The target was the phage head-tail joining protein from Eubacteriales.

Target sequence: MRKMNQRIIISKYIGEVQNDNGFDEPTWDDEYYSCWSAFKQVSGKEFISAKANNSENIVTFTVRYCNKTKVLLEVGETKKYKVIYKNNDYDILFCSDYNNLHQWIDIKAEVKV

Starting minibinder sequence: PDFKAMSKTQLLRYYRRYRYRLRNRLNPPANPDDGDDGNEPAIGAAAAAADPEYQRLRRTLRMLLRLLQQ

The two are predicted to dock like this:
Amino acid sequence: MRKMNQRIIISKYIGEVQNDNGFDEPTWDDEYYSCWSAFKQVSGKEFISAKANNSENIVTFTVRYCNKTKVLLEVGETKKYKVIYKNNDYDILFCSDYNNLHQWIDIKAEVKV
Amino acid sequence: PDFKAMSKTQLLRYYRRYRYRLRNRLNPPANPDDGDDGNEPAIGAAAAAADPEYQRLRRTLRMLLRLLQQ
């Protein structure tokens, strides 16, 4: 049985607020959706780019397909979300519907340092 | 604290602080000594959602976001 035992937050971008330095700072809705996930650390040899110093830190969060998570599959919407896991922010690289069955979504993410 | 009297700089500092506290209530750090694979889902997370401190953090954070976005 696949163990869905890792709690994550999927945060949604709200908007920007100008900070003390005059730069825009994003604000996030951490209550958008929280759910159980299956966590897997992936050693990446796939398509290592010149910036792929973090390829060994790519992880997969598998979550159930539902109205709140299916938006991650939409072109242009994925970048409006991030994952929070164990107090670390993960930038979502891309999401896929596992075998197009509308049951599980694989979220490929990278920890933001 | 009277958030309505604060500058945006002060509000941002509180927003960051309360956001961090809310995250910790929703997803507490995993116990490193939990040696079995039976990580029970979110008895802690469900309790956090019903927790009066969580509800206070949530209401405060929503107030901060309203003030920042106006």
């Amino acid at each position: 049985m696949r163990k869905m035992n890792q709690r994550i937050i999927i945060s949604k971008y709200i908007g920007e607020v100008q900070n003390d330095n005059g730069f825009d700072e994003p604000t996030w809705d951490d209550e958008y959706y929280s759910c159980w996930s299956a966590f897997k650390q992936v050693s990446g040899k796939e398509f290592i780019s010149a910036k792929a110093n973090n390829s060994e830190n790519i992880v997969t969060f598998t979550v159930r397909y539902c109205n709140k998570t299916k938006v991650l599959l939409e072109v242009g919407e994925t970048k409006k979300y991030k994952v929070i896991y164990k107090n670390n922010d993960y930038d979502i690289l891309f999401c896929s519907d596992y075998n197009n069955l509308h049951q599980w979504i694989d979220i490929k993410a990278e920890v933001k340092v | 604290p009277d958030f309505k009297a604060m500058s945006k700089t002060q509000l941002l500092r509180y927003y960051r602080r309360y956001r961090y506290r809310l995250r910790n209530r929703l997803n507490p750090p995993a116990n490193p000594d939990d040696g079995d694979d039976g990580n029970e889902p979110a008895i802690g997370a469900a309790a956090a959602a019903a927790d009066p401190e969580y509800q206070r953090l949530r209401r405060t954070l929503r107030m901060l976001l309203r003030l920042l976005q106006q």

All structures and effects on binding described here were predicted by computation, not measured in a laboratory.

## Trial 1

R19H/Y20K/R23L/Q69L changed three residues in the binder's first helix and one in its second. Their contacts were unknown, since the starting design had no reliable placement on the target. The prediction was that, should the binder carry these edits, its affinity would fall. The variant could not be placed either, leaving the loss unexplained.

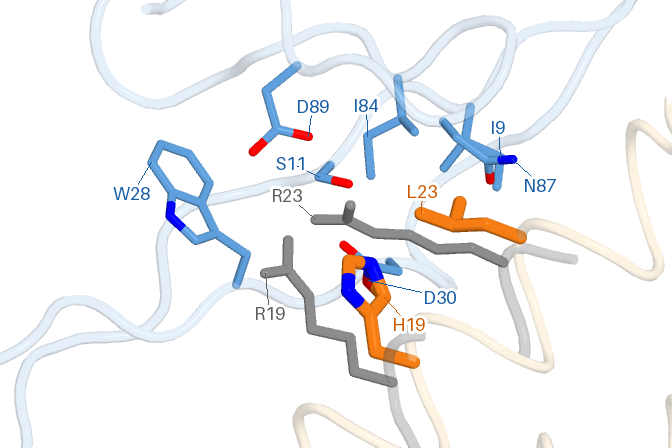
R23L and R19H are shown near target I9, D30, I84 and D89, with old side chains gray, new ones orange and target residues blue. In every panel, a dashed line is a polar contact in that particular model; the text follows the consensus of the predictions, so the two can differ.

## Trial 2

Y15A/R19E/E40K/R62H altered both helices and the connecting loop of the starting design, again at residues without defined partners. The edits yielded a binder expected to grip less firmly than the baseline. They removed a ring and rearranged charges, but no dependable structure showed which mattered.

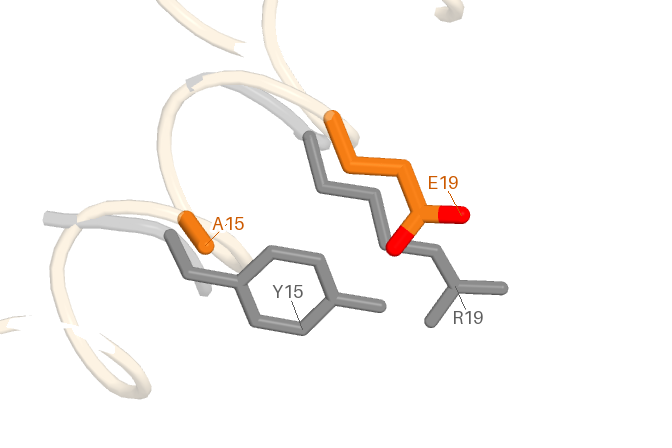
R19E and Y15A are shown with the old binder laid onto the new pose and no target residue close enough to draw.

## Trial 3

R19K/Y20L/R58K replaced two helical arginines with lysine and a tyrosine with leucine, none with known contacts. With these edits in place, the binder was predicted to underperform the baseline. Its position stayed uncertain, and the starting design was retained.

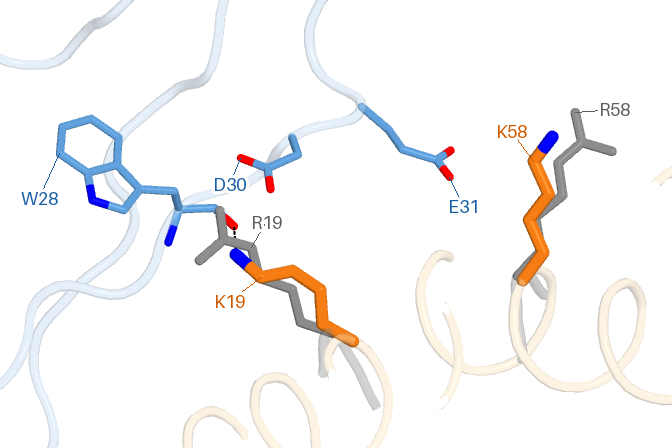
R19K and R58K are shown near target W28, D30 and E31, with the old binder laid onto the new pose.

## Trial 4

N39D/M63E put acidic residues in the loop and second helix, where no contacts had been established. For this variant, predicted affinity improved, and it became the baseline. The binder now took a defined position, although neither new residue steadily touched the target. The benefit was presumably indirect and could not be assigned to either edit.

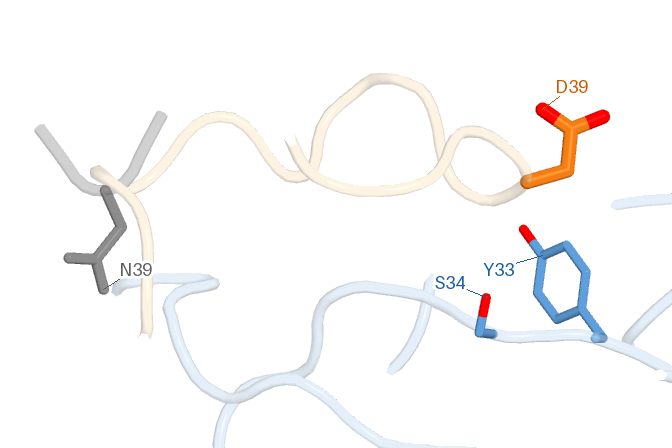
N39D is shown near target Y33 and S34, with the old binder laid onto the new pose.

## Trial 5

N27D/D37W/R58K changed loop residue N27, which rested against target I9, and second-helix R58, which formed a salt bridge with target E31. Binder D37 had no stable partner. Affinity was expected to fall should the binder carry this set. The defined binding geometry disappeared, perhaps because a carboxylate suited the nonpolar target I9 poorly or because lysine could not reproduce arginine's pairing.

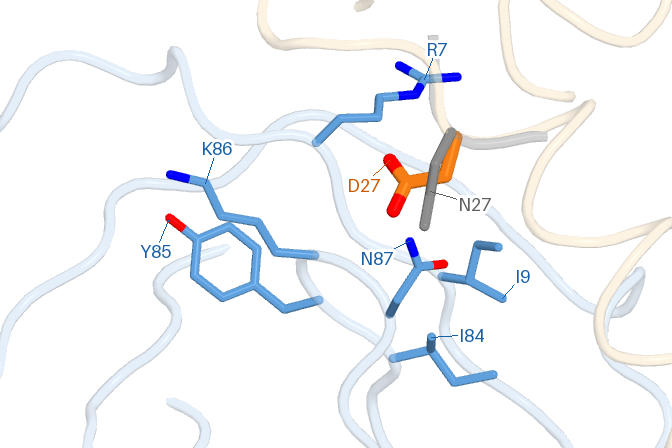
N27D is shown near target R7, I9, I84 and K86.

## Trial 6

D39N/I43V/Q69Y restored one loop residue and shortened another, neither in steady contact, and replaced Q69, which grazed target I14 and V17 from the end of the second helix. This yielded a binder predicted to grip far more firmly, and it became the baseline.

Binder Y69 lay against target I14, G15, E16, V17 and T27, hydrogen bonding to T27 and the backbone of G15 and E16. Binder V43 brushed target R7, N39 made no lasting contact, and N27 gained a hydrogen bond to the backbone of target R7. Tyrosine's broad ring and polar tip offered the likeliest explanation, though that edit was not tested alone.

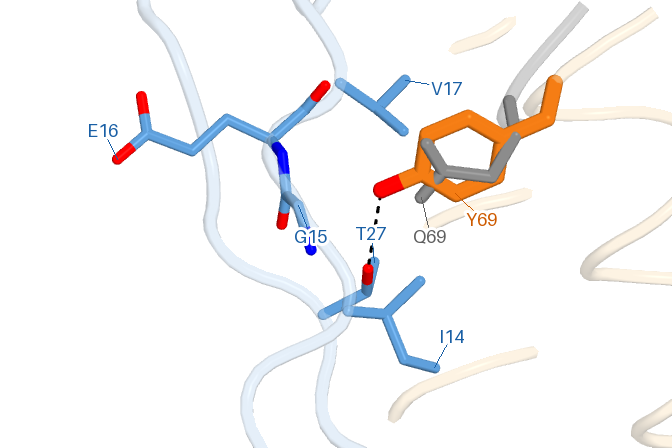
Q69Y is shown against target I14, G15, E16, V17 and T27.

## Trial 7

L22K/D37K/A42L/V43I changed first-helix L22, which leaned on target E31, and three loop residues. Of those, A42 and V43 lightly touched target R7, while D37 had no regular partner. With these edits in place, the binder was predicted to fall far short of the baseline. It had no credible placement. Added bulk beside target R7 may have crowded the loop, but the lysines could also have been responsible.

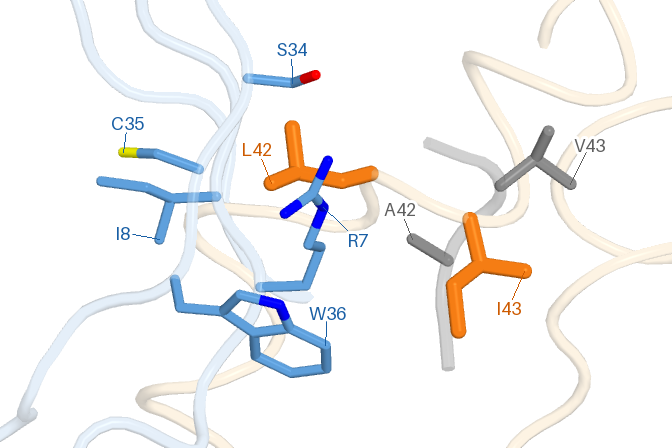
A42L and V43I are shown near target R7, S34 and W36, with the variant laid onto the earlier pose.

## Trial 8

Y15V/R23Q/R62K altered three helical contacts. Binder Y15 rested on target T27 and hydrogen bonded to the backbone of W28. Binder R23 met target I84 and formed a salt bridge with D89, while binder R62 skimmed target E31. For this variant, computed affinity declined sharply, and no clear binding mode remained. Valine lacked the hydroxyl and glutamine the charge, so lost polar anchors were a plausible cause.

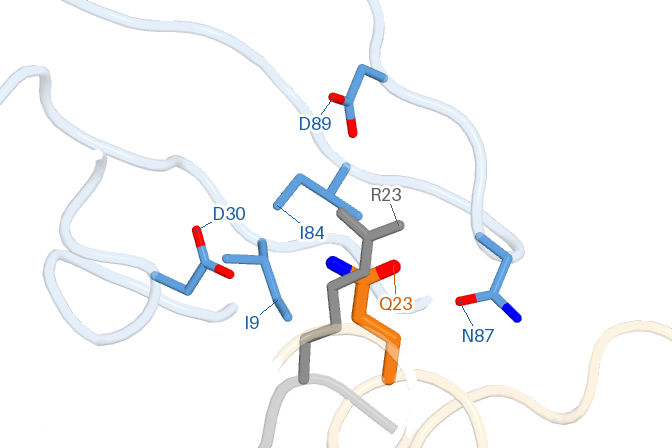
R23Q is shown near target I9, I84 and D89.

## Trial 9

L12F/N27E/A30I/L65I changed two helical leucines: L12 against target V17, N19 and E25, and L65 against target I14 and T27. In the loop, N27 touched target I9 and bonded to the R7 backbone, while binder A30 had no steady contact. Should the binder carry these edits, its modelled affinity would drop steeply. The variant could not be positioned reliably, possibly because reshaped side chains no longer fitted closely packed sites.

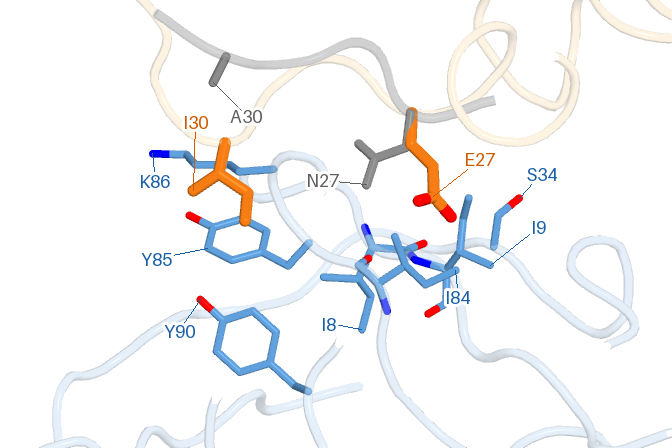
N27E and A30I are shown near target I8, I9 and I84, with the variant laid onto the earlier pose.

## Trial 10

T9S/A30P/R56E/Y69Q removed the tyrosine lying across target I14 to V17 and trimmed first-helix T9, which hydrogen bonded to both the side chain and backbone of target D20. Binder A30 and R56 lacked stable partners. The resulting binder was expected to grip far less firmly than the baseline.

Binder S9 kept only part of the bonding to target D20, Q69 merely grazed the tyrosine's site, and N27 lost its backbone partner. New packing of binder P30 on target W36 apparently could not offset these losses.

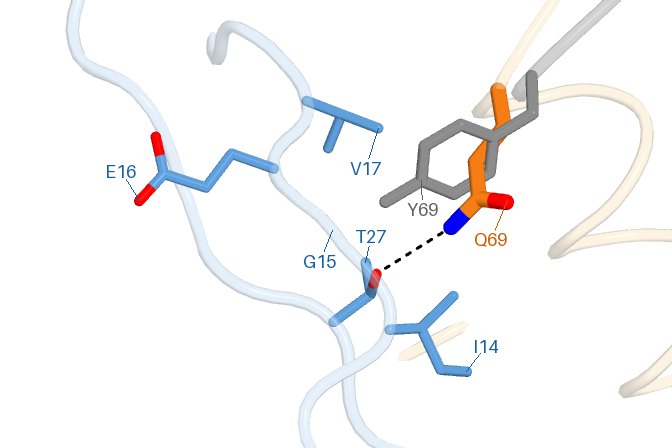
Y69Q is shown beside target I14, G15, E16, V17 and T27.

## Trial 11

N27Y/P41F/Y54R/Y69D replaced binder N27 at target R7 and I9, P41 at target W36, Y54 hydrogen bonded to target E31, and Y69 on its strand patch. With this set in place, the binder greatly underperformed the baseline in the prediction.

The binder shifted. Its Y27 bonded to the backbone of target K86 and its R54 paired with target E31, but F41 and D69 found no steady partners, and binder S7 and T9 lost hydrogen bonds to target D20. The new contacts seemed a poor exchange for the old anchors.

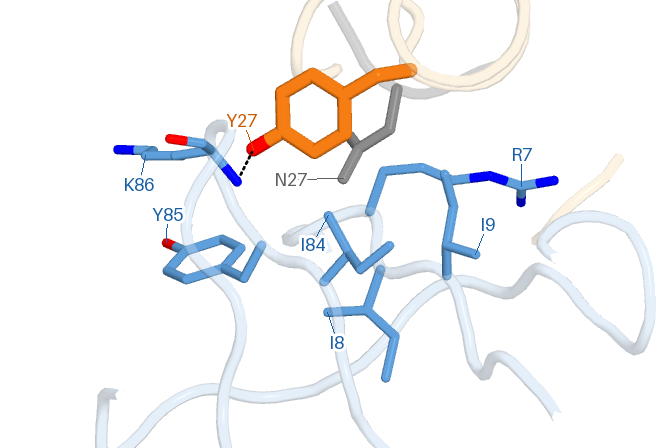
N27Y is shown near target R7, I9, Y85 and K86.

## Trial 12

T9S/A30P/R62Q/Y69Q revisited the contacts at target D20 and I14 to V17, along with the unengaged binder A30 and R62, which skimmed target E31. For this variant, predicted affinity declined. Binder Q69 held only a hydrogen bond to target T27, S9 retained reduced bonding to target D20, and S7 lost its bond there. Binder P30 had no stable contact, and Q62 remained marginal. As in trial 10, weakening both anchors probably mattered, but their shares were inseparable.

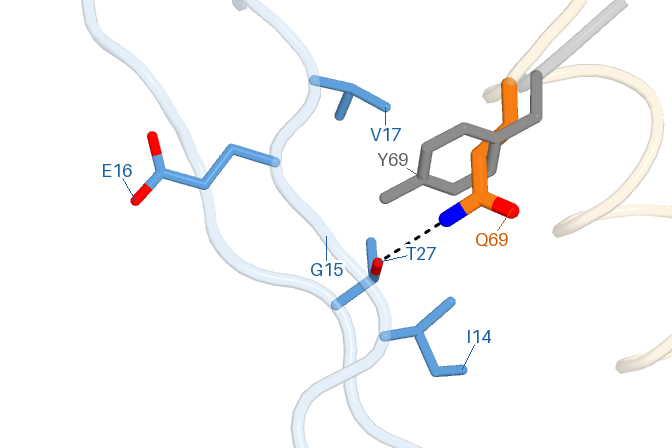
Y69Q is shown with target I14 to V17 and T27.

## Trial 13

A5K/L22I/V43A/A49P changed binder L22, packed against target E31, V43, just reaching target R7, and two loop alanines without steady contacts. Affinity was predicted to rise should the binder carry these edits, and all were taken into the baseline.

Binder A43 settled against target W104, I22 only brushed target E31, and K5 and P49 stayed unengaged. Elsewhere, binder R23 gained packing on target I9, P41 reached target M4, and the L26 backbone hydrogen bonded to target R7. A smaller residue at position 43 may have let the loop seat better, although no edit was isolated.

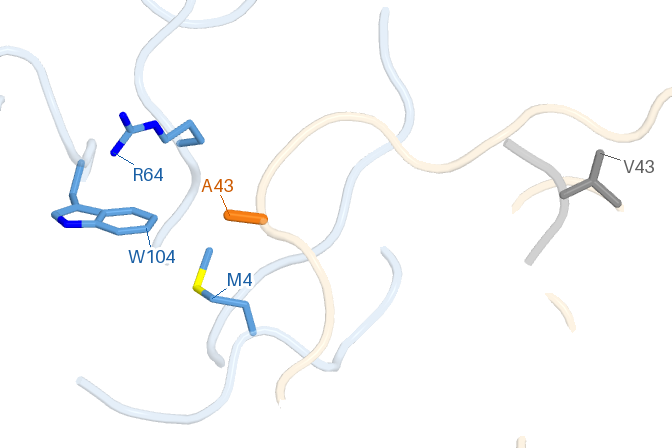
V43A is shown near target M4, R64 and W104, with the old binder laid onto the new pose.

## Trial 14

R23Y/N27K changed neighbouring contacts. Binder R23 lay along target I9 and I84 and paired with D89. Binder N27 touched target R7 to I9 and now bonded to the backbone of I84. The edits yielded a binder predicted to hold much less firmly, with no trustworthy placement. Tyrosine could not form the salt bridge, and lysine probably fitted poorly beside the positive target R7.

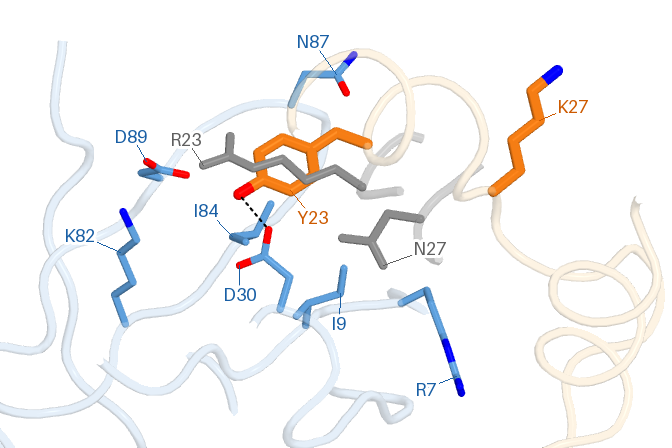
R23Y and N27K are shown near target R7, I9, I84 and D89.

## Trial 15

T9A/T60I replaced the threonine bonded to target D20 and a second-helix threonine with no regular contact. With both edits in place, the binder was computed to perform far below the baseline. Its A9 scarcely reached target D20, and I60 gained no partner. Binder S7, L12 and R23 also lost interactions with target D20, E25 and I9, respectively. Removing the hydroxyl at position 9 probably loosened the whole first helix against the target.

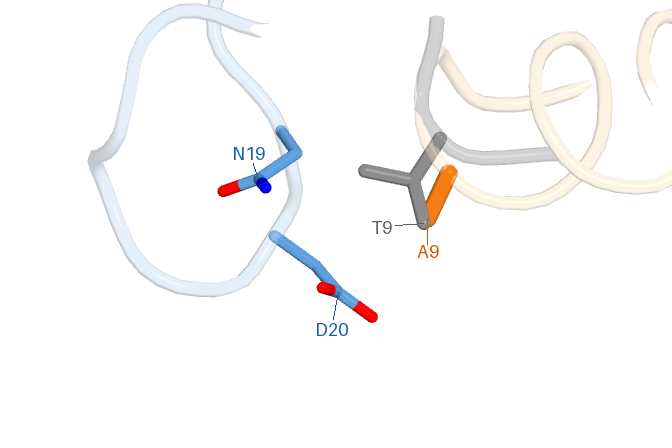
T9A is shown beside target N19 and D20.

## Trial 16

L26N/N27Q altered the junction of the first helix and loop. Binder L26 packed against target I9 and E31 and bonded through its backbone to target R7, while N27 bonded to the backbone of target I84. For this variant, expected affinity declined greatly, and the binding geometry became uncertain. Lost nonpolar surface, an amide extended beyond its partner, or both could have been the cause.

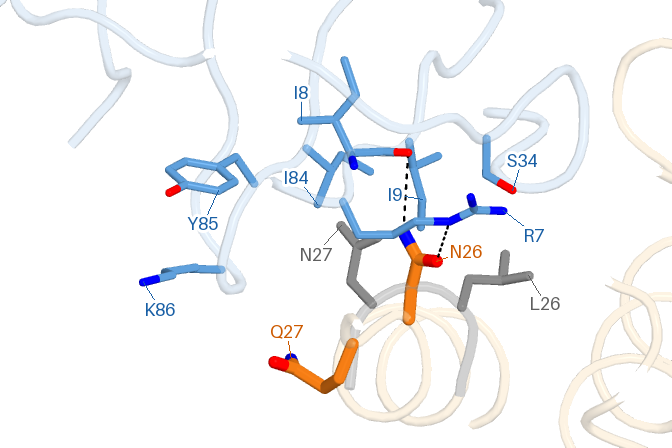
L26N and N27Q are shown near target R7, I8, I9 and I84.

## Trial 17

G44P/Y69F changed loop G44, which shared a backbone hydrogen bond with target W36, and Y69, which bonded to target G15, E16 and T27. Should the binder carry this pair, its predicted affinity would fall sharply.

Binder F69 kept the ring packing but none of the hydrogen bonds, and P44, lacking an amide hydrogen, only grazed target W36. Binder P41 left target M4 and N5, and T9 lost its bond to the backbone of target D20. Either edit could have driven the loss.

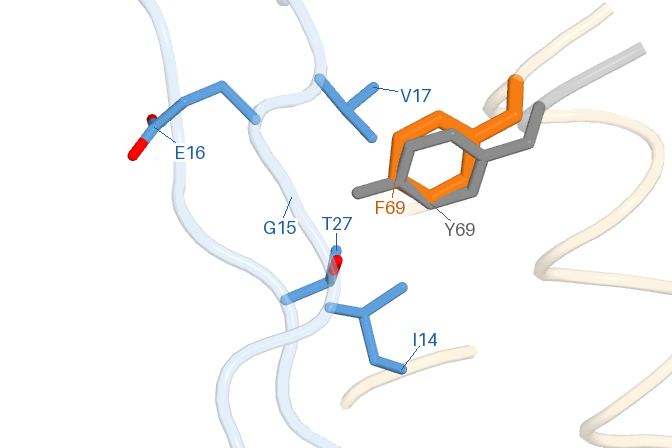
Y69F is shown against target I14, G15, E16, V17 and T27.

## What the predictions favored

The best design came from trial 13 and differed from the start by A5K/L22I/I43A/A49P/M63E/Q69Y.

Final sequence: PDFKKMSKTQLLRYYRRYRYRIRNRLNPPANPDDGDDGNEPAAGAAAAPADPEYQRLRRTLRELLRLLYQ

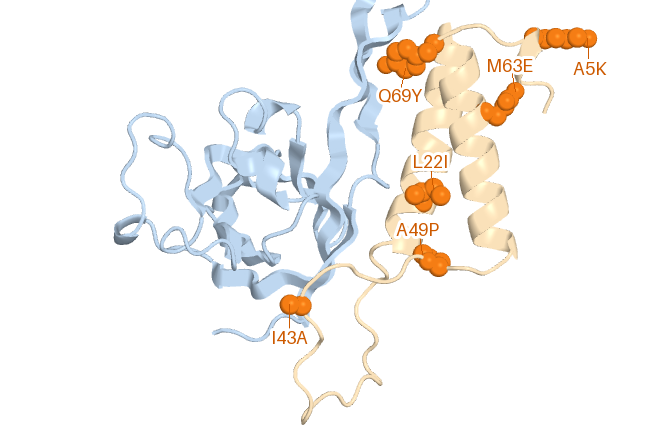
The final complex is shown with the target pale blue, the binder pale orange and side chains that differ from the start as orange spheres.

The predictions favored binder residues that combined packing with well-placed polar groups. These were tyrosine at 69 across target I14 to V17 and T27, threonine at 9 supported by serine at 7 against target D20, and arginine at 23 reaching past target I9 and I84 to D89. Leucine at 26 and a short, neutral asparagine at 27 covered target R7 to I9.

In the loop, small residues at 43 to 46 met target W104 and Y33 to W36, partly through backbone hydrogen bonds. Binder L12, Y15, L65 and L68 added packing around target V17 and T27, while arginines at 16, 19, 58 and 62 complemented the acidic target E25, D30 and E31.

The predictions disfavored variants that replaced T9, R23, N27 or Y69, even conservatively, enlarged positions 42 and 43 together, or put proline at 44. Because edits always came in groups, each single-position preference remained an inference.